The starting design is a 123-residue nanobody set against a bacterial sulfurtransferase of the TusA family. All three of its CDR loops, with a little help from the framework, rest on two target helices and the loop leading into the first of them.

Target sequence: MRKTLDCTGLQCPLPVAKTSMALRRLEPGDELEVVCTDPGSLSDIPTLAEDLGHTVVSATDEGDRQVFVIRVAG

Starting nanobody: QVQLVESGGGLVQAGGSLRLSCAASGAGALQVASTWFRQAPGKEREFVAAVLWFNDFKTYLPSVKGRFTISRDNAKNTVYLQMSSLKPEDTAVYYCGGLFQDEEDEDEYEFYWGQGTQVTVSS

Backbone model:
């Protein structure tokens, strides 16, 4: 299952806080798509996911926003 | 009601150190993050550091990374910002902030802010 978390327009620490809480609600193998506009998210979201032991499936910089896909570890 | 009280600001020479403290009261167990922001005269409020309470994940403004450390003491419900190698451009009012989860809606969050503490770094 993949769910989308919209963090557009949000500034630190909201994107990492919301991503952390959203990952807690998911089961192993689920994916979370996170959409951000804050430039700090390019580093913070992948780093958060890896510190929690999850997999960063993709990280895409679309210019005006960044899109991450995280797979929850089993 | 949530109340956040900063302390520890002051005047310090460049290269010096200060530790800011932020005591929280009235919050209960719904806090999800602690933050520090700063605002220099004529500038917008700028993010400085945050720590997530669930997993202790820390993030910093790039220009302060390596010089500032955020930490917390859950027993005292207090958050600290250790500042070292201070520069004149660090001069600002520093605000402690708390991000709290809504008790009824897990997707809703509220920010609370302290009154601010002045940090002045002389050259």

Residues are numbered sequentially along each chain, not by an antibody scheme. The binder's Thr35, Phe47 and Ala50 gather around the target's loop residues Cys12 and Pro13. CDR2 spans both helices, with its Phe57 lying on the target's Val16, Thr47, Leu48 and Asp51, while CDR3 reaches the target's Leu14, Lys18 and Arg25.

Each round edits the best design so far, called the reference. However believable they look, all structures and binding effects here are computed, not measured.

## Round 1: F54D

With F54D in CDR2, the modelled interface improves. The binder's Phe54 rests against the target's Arg24, and aspartate keeps that contact while adding a salt bridge. A polar side chain probably suits this charged neighbour better than a greasy ring does, though the gain need not come from the charge itself. The edit enters the reference.

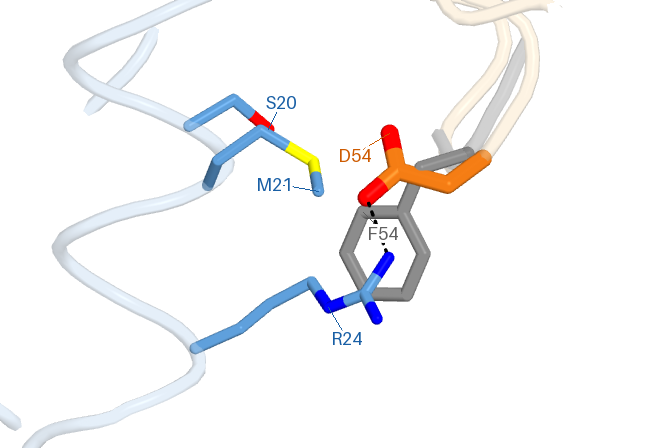
F54D, with the old side chain in gray, the new one in orange and the target's Ser20, Met21 and Arg24 in blue. Only one of the repeated predictions is pictured each time, with dashes for its possible hydrogen bonds; the text counts only contacts that most of the models share.

## Round 2: A33M

A33M in CDR1 leaves computed binding about where it was. Alanine has no steady contact, whereas methionine reaches the target's Pro13 and Ala17. Meanwhile the binder's Thr35, Leu99 and Tyr109 lose their hold on the target's Pro13, Leu14 and Lys18, respectively. Gains and losses seem to cancel, and the reference keeps alanine.

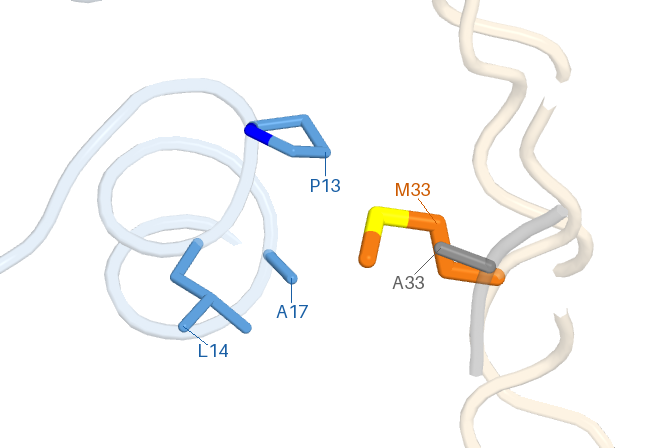
A33M beside the target's Pro13, Leu14 and Ala17.

## Round 3: L30R

L30R, also in CDR1, is predicted to be harmless but no real help. Leucine makes no lasting contact, and arginine brings a positive charge near the target's Arg24. Like charges repel, but a flexible side chain surrounded by water may pay little for that. The reference is unchanged.

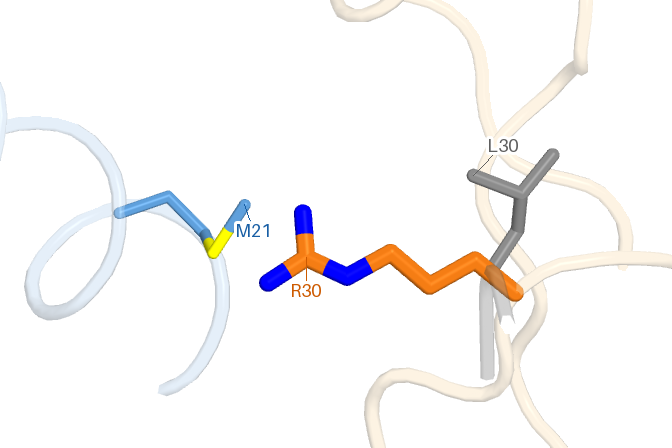
L30R, shown with the target's Met21.

## Round 4: N55H

The CDR2 edit N55H comes out behind in the prediction and is dropped. Asparagine hydrogen-bonds to the target's Ser20 and touches the target's Leu52. Histidine keeps the latter contact and adds the target's Leu48, but gives up the hydrogen bond. That polar link appears to be worth more than the extra packing.

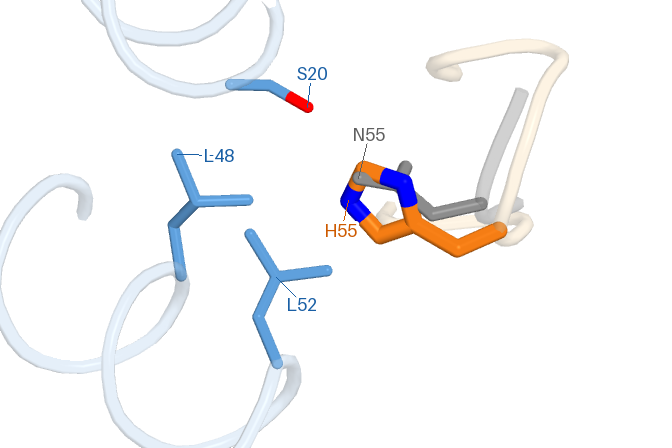
N55H among the target's Ser20, Leu48 and Leu52.

## Round 5: Q101Y

Q101Y in CDR3 makes little difference to the prediction. Glutamine only grazes the target's Met21 and Arg25. Tyrosine settles onto that methionine, but the binder's Asp107 loses its salt bridge to the arginine. It looks like an even trade, and glutamine stays.

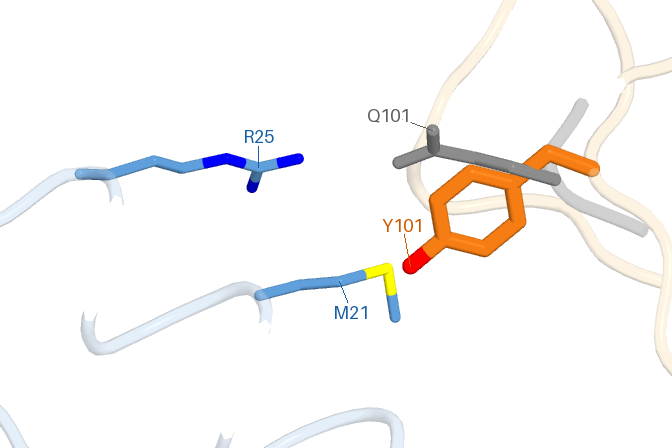
Q101Y near the target's Met21 and Arg25.

## Round 6: Y109I

Computed binding goes up with Y109I in CDR3. Tyrosine lies against the target's Lys18, whereas isoleucine meets the target's Leu14 and Met21, plausibly a better match for a branched hydrocarbon. Nearby packing shifts too: the binder's Phe37 and Leu99 take up the target's Pro13 as the binder's Thr35 leaves it, and Leu99 lets go of the target's Leu14. The reference now carries F54D and Y109I.

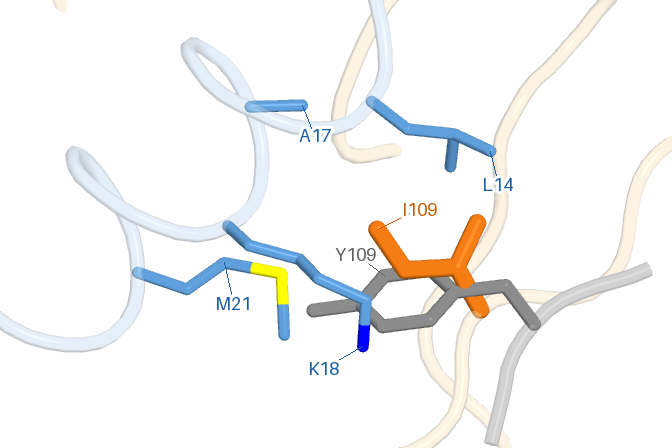
Y109I with the target's Leu14, Ala17, Lys18 and Met21.

## Round 7: L30K, A33M and E106P

When L30K, A33M and E106P arrive together, the modelled interface deteriorates. The binder's Lys30 finds no steady partner, and its Met33 again reaches the target's Pro13 and Ala17. In CDR3, Pro106 only brushes the target's Met21 and Arg25, losing the backbone hydrogen bond that glutamate makes to that arginine.

Elsewhere, the binder's Phe57 and Thr59 stop packing against the target's Asp44, and its Leu99 leaves the target's Pro13. This round cannot assign blame to one edit, and none is kept.

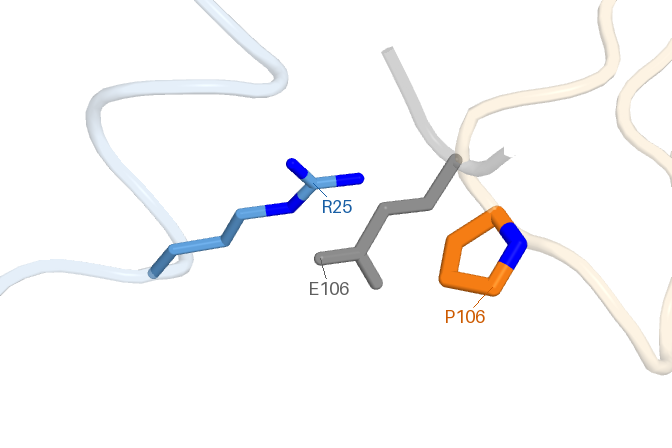
E106P next to the target's Arg25.

## Round 8: L52F, D54N and T59Y

Three CDR2 edits, L52F, D54N and T59Y, make the design far less likely to bind, by the model. The binder's Phe52 touches the target's Val16 and Ala17, as leucine does. Its Asn54 stays against the target's Arg24 without the salt bridge. Its Tyr59 spreads onto the target's Cys12, Pro13 and Val16 but forfeits threonine's hydrogen bond to the target's Asp44.

Two new rings may crowd the surface, and the lost polar links may add to the cost, but the effects cannot be separated. The reference stands.

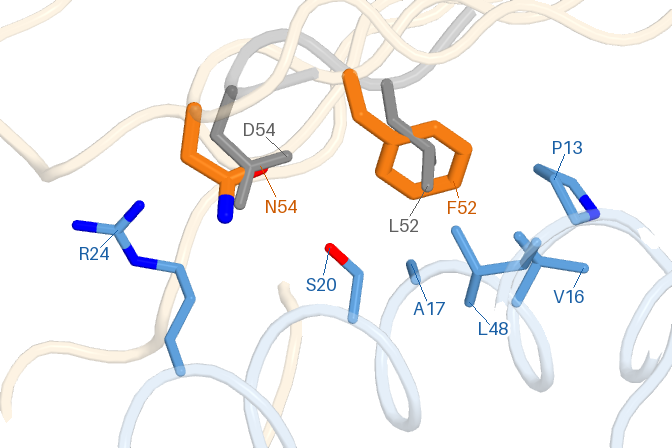
L52F and D54N with the target's Pro13, Val16, Ala17, Ser20, Arg24 and Leu48.

## Round 9: A33M

A33M alone, now on the reference containing Y109I, is predicted to be harmful and is set aside. Methionine still reaches the target's Pro13 and Ala17. However, the binder's Leu99 comes off that proline, and its Phe57 and Thr59 lose their packing against the target's Asp44, with Phe57 picking up the target's Asp51.

The same shifts appear in round 7, which suggests that methionine displaces its neighbours. An edit that is neutral in round 2 can evidently become costly once the surrounding packing changes.

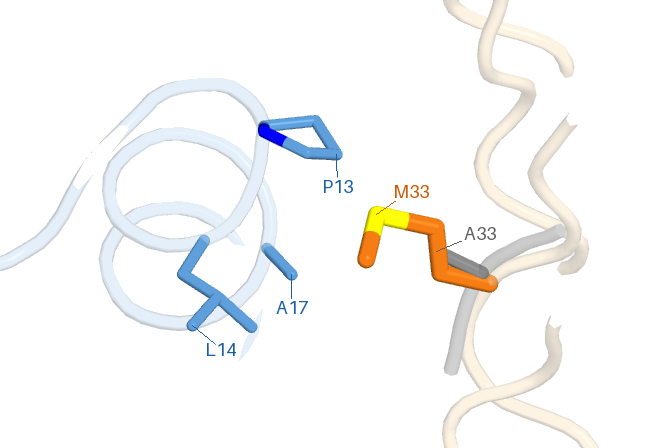
A33M with the target's Pro13, Leu14 and Ala17.

## Round 10: D54Q

D54Q comes out about level in the prediction. Glutamine loses the salt bridge to the target's Arg24 but still leans on that residue, and it gains a hydrogen bond to the target's Ser20. A negative charge therefore seems optional here if another polar link replaces it. Aspartate remains in the reference.

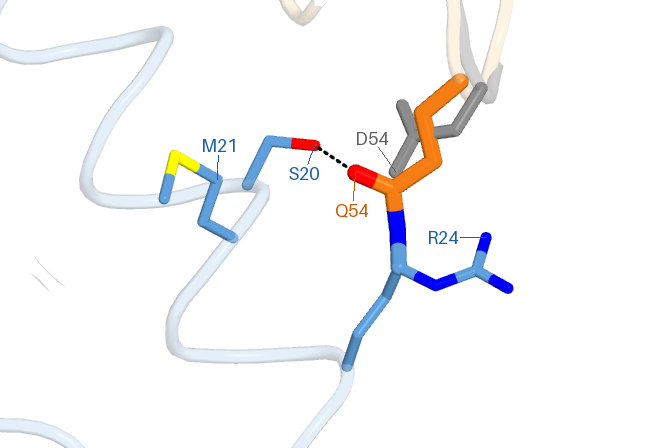
D54Q beside the target's Ser20, Met21 and Arg24.

## Round 11: F57Y

Computed binding holds steady with F57Y in CDR2. Both rings cover the target's Val16, Asp44, Thr47 and Leu48, and tyrosine adds a hydrogen bond to that aspartate. The bond may only repay the cost of taking both partners away from water. The edit is not carried forward.

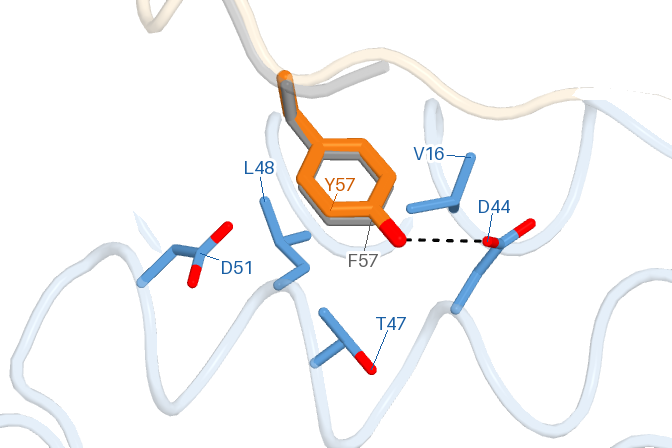
F57Y with the target's Val16, Asp44, Thr47, Leu48 and Asp51.

## Round 12: L30R, E106P and F111I

The combination of L30R, E106P and F111I comes out ahead in the prediction, and all three join the reference. In CDR3, Ile111 reaches the target's Leu14, where phenylalanine has no steady contact. The binder's Pro106 this time preserves both the packing and the backbone hydrogen bond with the target's Arg25, while its Arg30 again sits near the target's Arg24.

New salt bridges join the binder's Asp107 to the target's Lys3 and the binder's Glu108 to the target's Lys18, and the binder's Thr35 returns to the target's Pro13. CDR3 may be better seated as a whole, but no single edit can claim the gain.

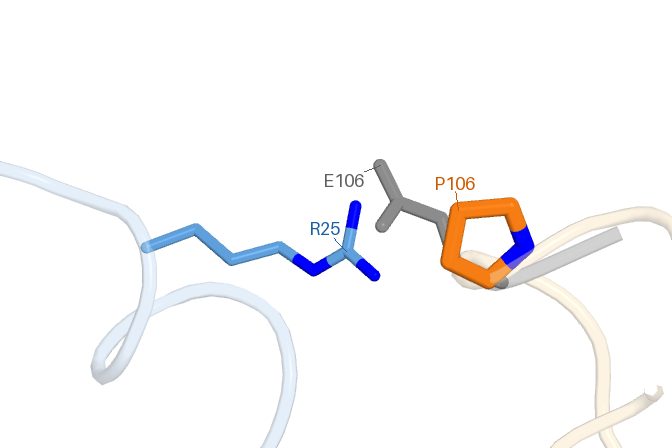
E106P alongside the target's Arg25.

## Round 13: R30V, F57V and I109V

With R30V, F57V and I109V, computed binding goes down sharply, so the reference stays. The binder's Val30 removes the like-charge pairing but makes no steady contact. Its Val57 keeps only the target's Leu48 from the patch the ring covers. Its Val109 holds the target's Leu14 and Met21 but loses Ala17 and Lys18.

The binder also loses the hydrogen bond from its Thr59 to the target's Asp44 and the salt bridge from its Asp107 to the target's Lys3. Shrinking two packing residues at once is a likely cause, though their shares are unknown.

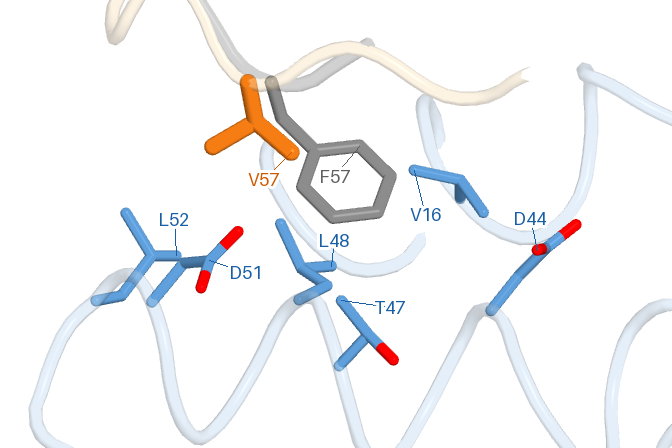
F57V with the target's Val16, Asp44, Thr47, Leu48, Asp51 and Leu52.

## Round 14: F57L

F57L is less likely to bind than the reference, by the model, and is dropped. Leucine retains the target's Thr47 and Leu48 but not its Val16 or Asp44, and the binder's Asn55 loses its hydrogen bond to the target's Ser20. New contacts from the binder's Val32 and Gln101 do not make up the difference. It seems to take a broad, flat ring to bridge the two helices here.

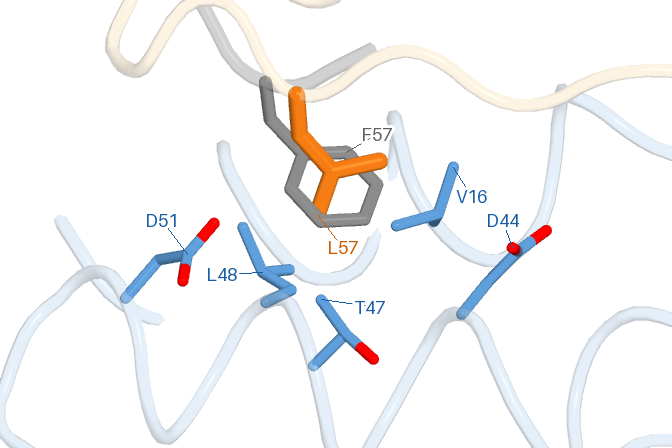
F57L near the target's Val16, Asp44, Thr47, Leu48 and Asp51.

## Round 15: L99K

After L99K in CDR3, the modelled interface deteriorates badly. Lysine keeps leucine's contact with the target's Pro13 and even adds the target's Leu14, but a charge among these nonpolar residues is probably expensive to bury. The binder's Phe37, Asp107 and Ile109 also lose their links to the target's Pro13, Lys3 and Ala17, respectively. Leucine stays.

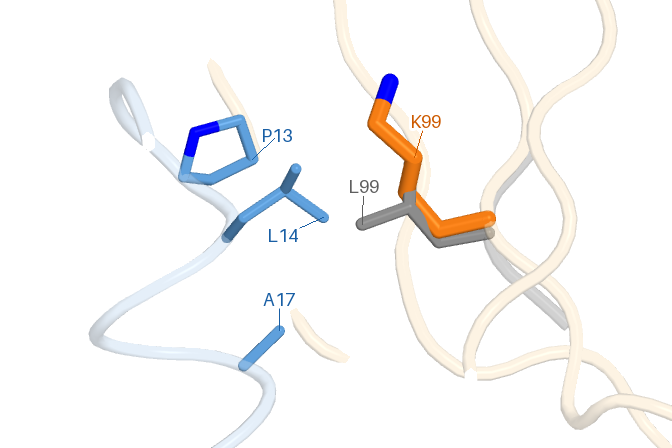
L99K beside the target's Pro13, Leu14 and Ala17.

## Round 16: D107E

The CDR3 edit D107E is predicted to be neutral. Aspartate forms salt bridges with the target's Lys3 and Arg25. The longer glutamate keeps only the first, and the binder's Pro106 loses its backbone hydrogen bond to that arginine. The contacts do not explain why these losses cost so little. The reference keeps aspartate.

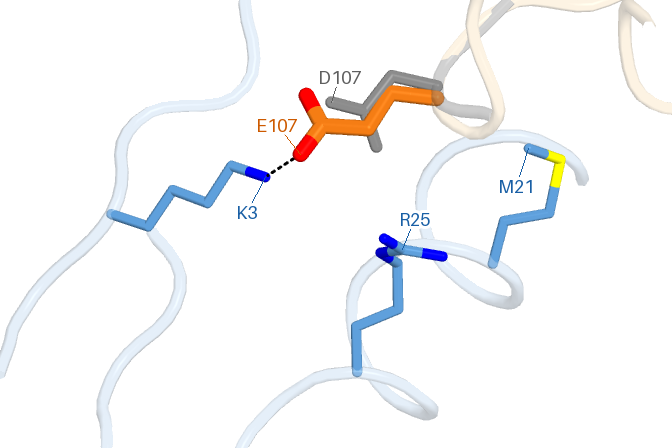
D107E with the target's Lys3, Met21 and Arg25.

## Round 17: L52Y

L52Y in CDR2 falls behind in the prediction and is not kept. In this reference, the binder's Leu52 nestles against the target's Val16, Ala17 and Leu48, and tyrosine trades the last of these for Pro13. The target's Asp44 loses both its packing with the binder's Phe57 and its hydrogen bond with the binder's Thr59. As may also happen in round 8, a ring here appears to push CDR2 out of place.

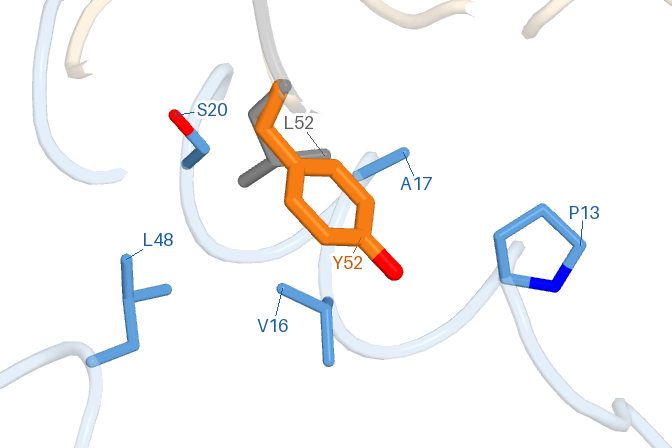
L52Y among the target's Pro13, Val16, Ala17, Ser20 and Leu48.

## Round 18: I111N

I111N in CDR3 sends computed binding down. Isoleucine rests on the target's Leu14, while the polar asparagine makes no lasting contact. This suggests that the hydrophobic contact matters in its own right, and the reference retains isoleucine.

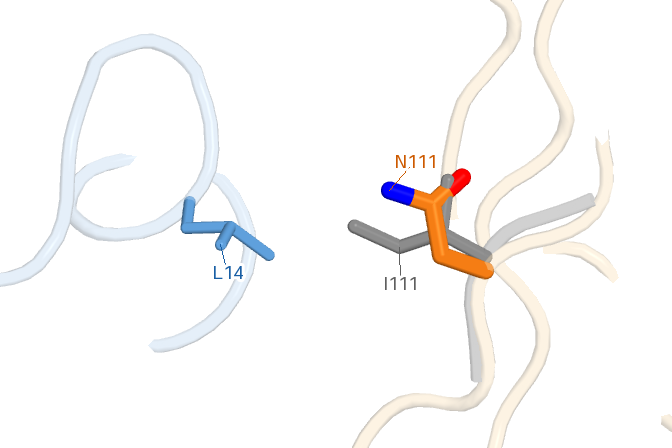
I111N near the target's Leu14.

## The resulting design

The best design is the reference from round 12, carrying L30R, F54D, E106P, Y109I and F111I. It comes out far ahead of the start in the prediction, and its interface is modelled with confidence.

Final nanobody: QVQLVESGGGLVQAGGSLRLSCAASGAGARQVASTWFRQAPGKEREFVAAVLWDNDFKTYLPSVKGRFTISRDNAKNTVYLQMSSLKPEDTAVYYCGGLFQDEEDPDEIEIYWGQGTQVTVSS

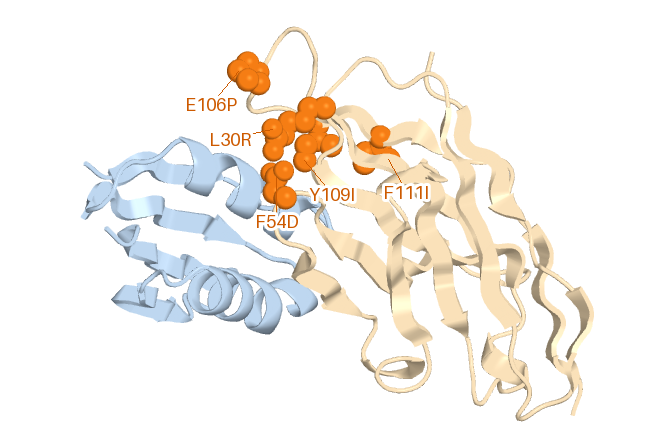
The whole final complex, with the target in pale blue, the binder in pale orange and the side chains that differ from the start as orange spheres.

## What this target wants

The predictions favor a closely fitted hydrophobic centre. On the binder, that means Leu99 against the target's Pro13, Ile109 and Ile111 around the target's Leu14, and Leu52 against the target's Val16 and Ala17. Binder position 57 does best with an aromatic ring, phenylalanine or tyrosine, spanning the two helices.

Around that centre, they favor polar partners: aspartate or glutamine at binder position 54 beside the target's Arg24, and the binder's Asn55 bonded to the target's Ser20. The best design also pairs its Thr59 with the target's Asp44 and its acidic CDR3 residues with the target's Lys3, Lys18 and Arg25, though the separate worth of those links is less certain.

The changes to avoid, by the model, are lysine at binder position 99, a smaller aliphatic side chain at 57, a ring at 52, histidine at 55, asparagine at 111 and, once Ile109 is in place, methionine at 33. Extra contacts tend to bring no predicted benefit when they dislodge the ones already there.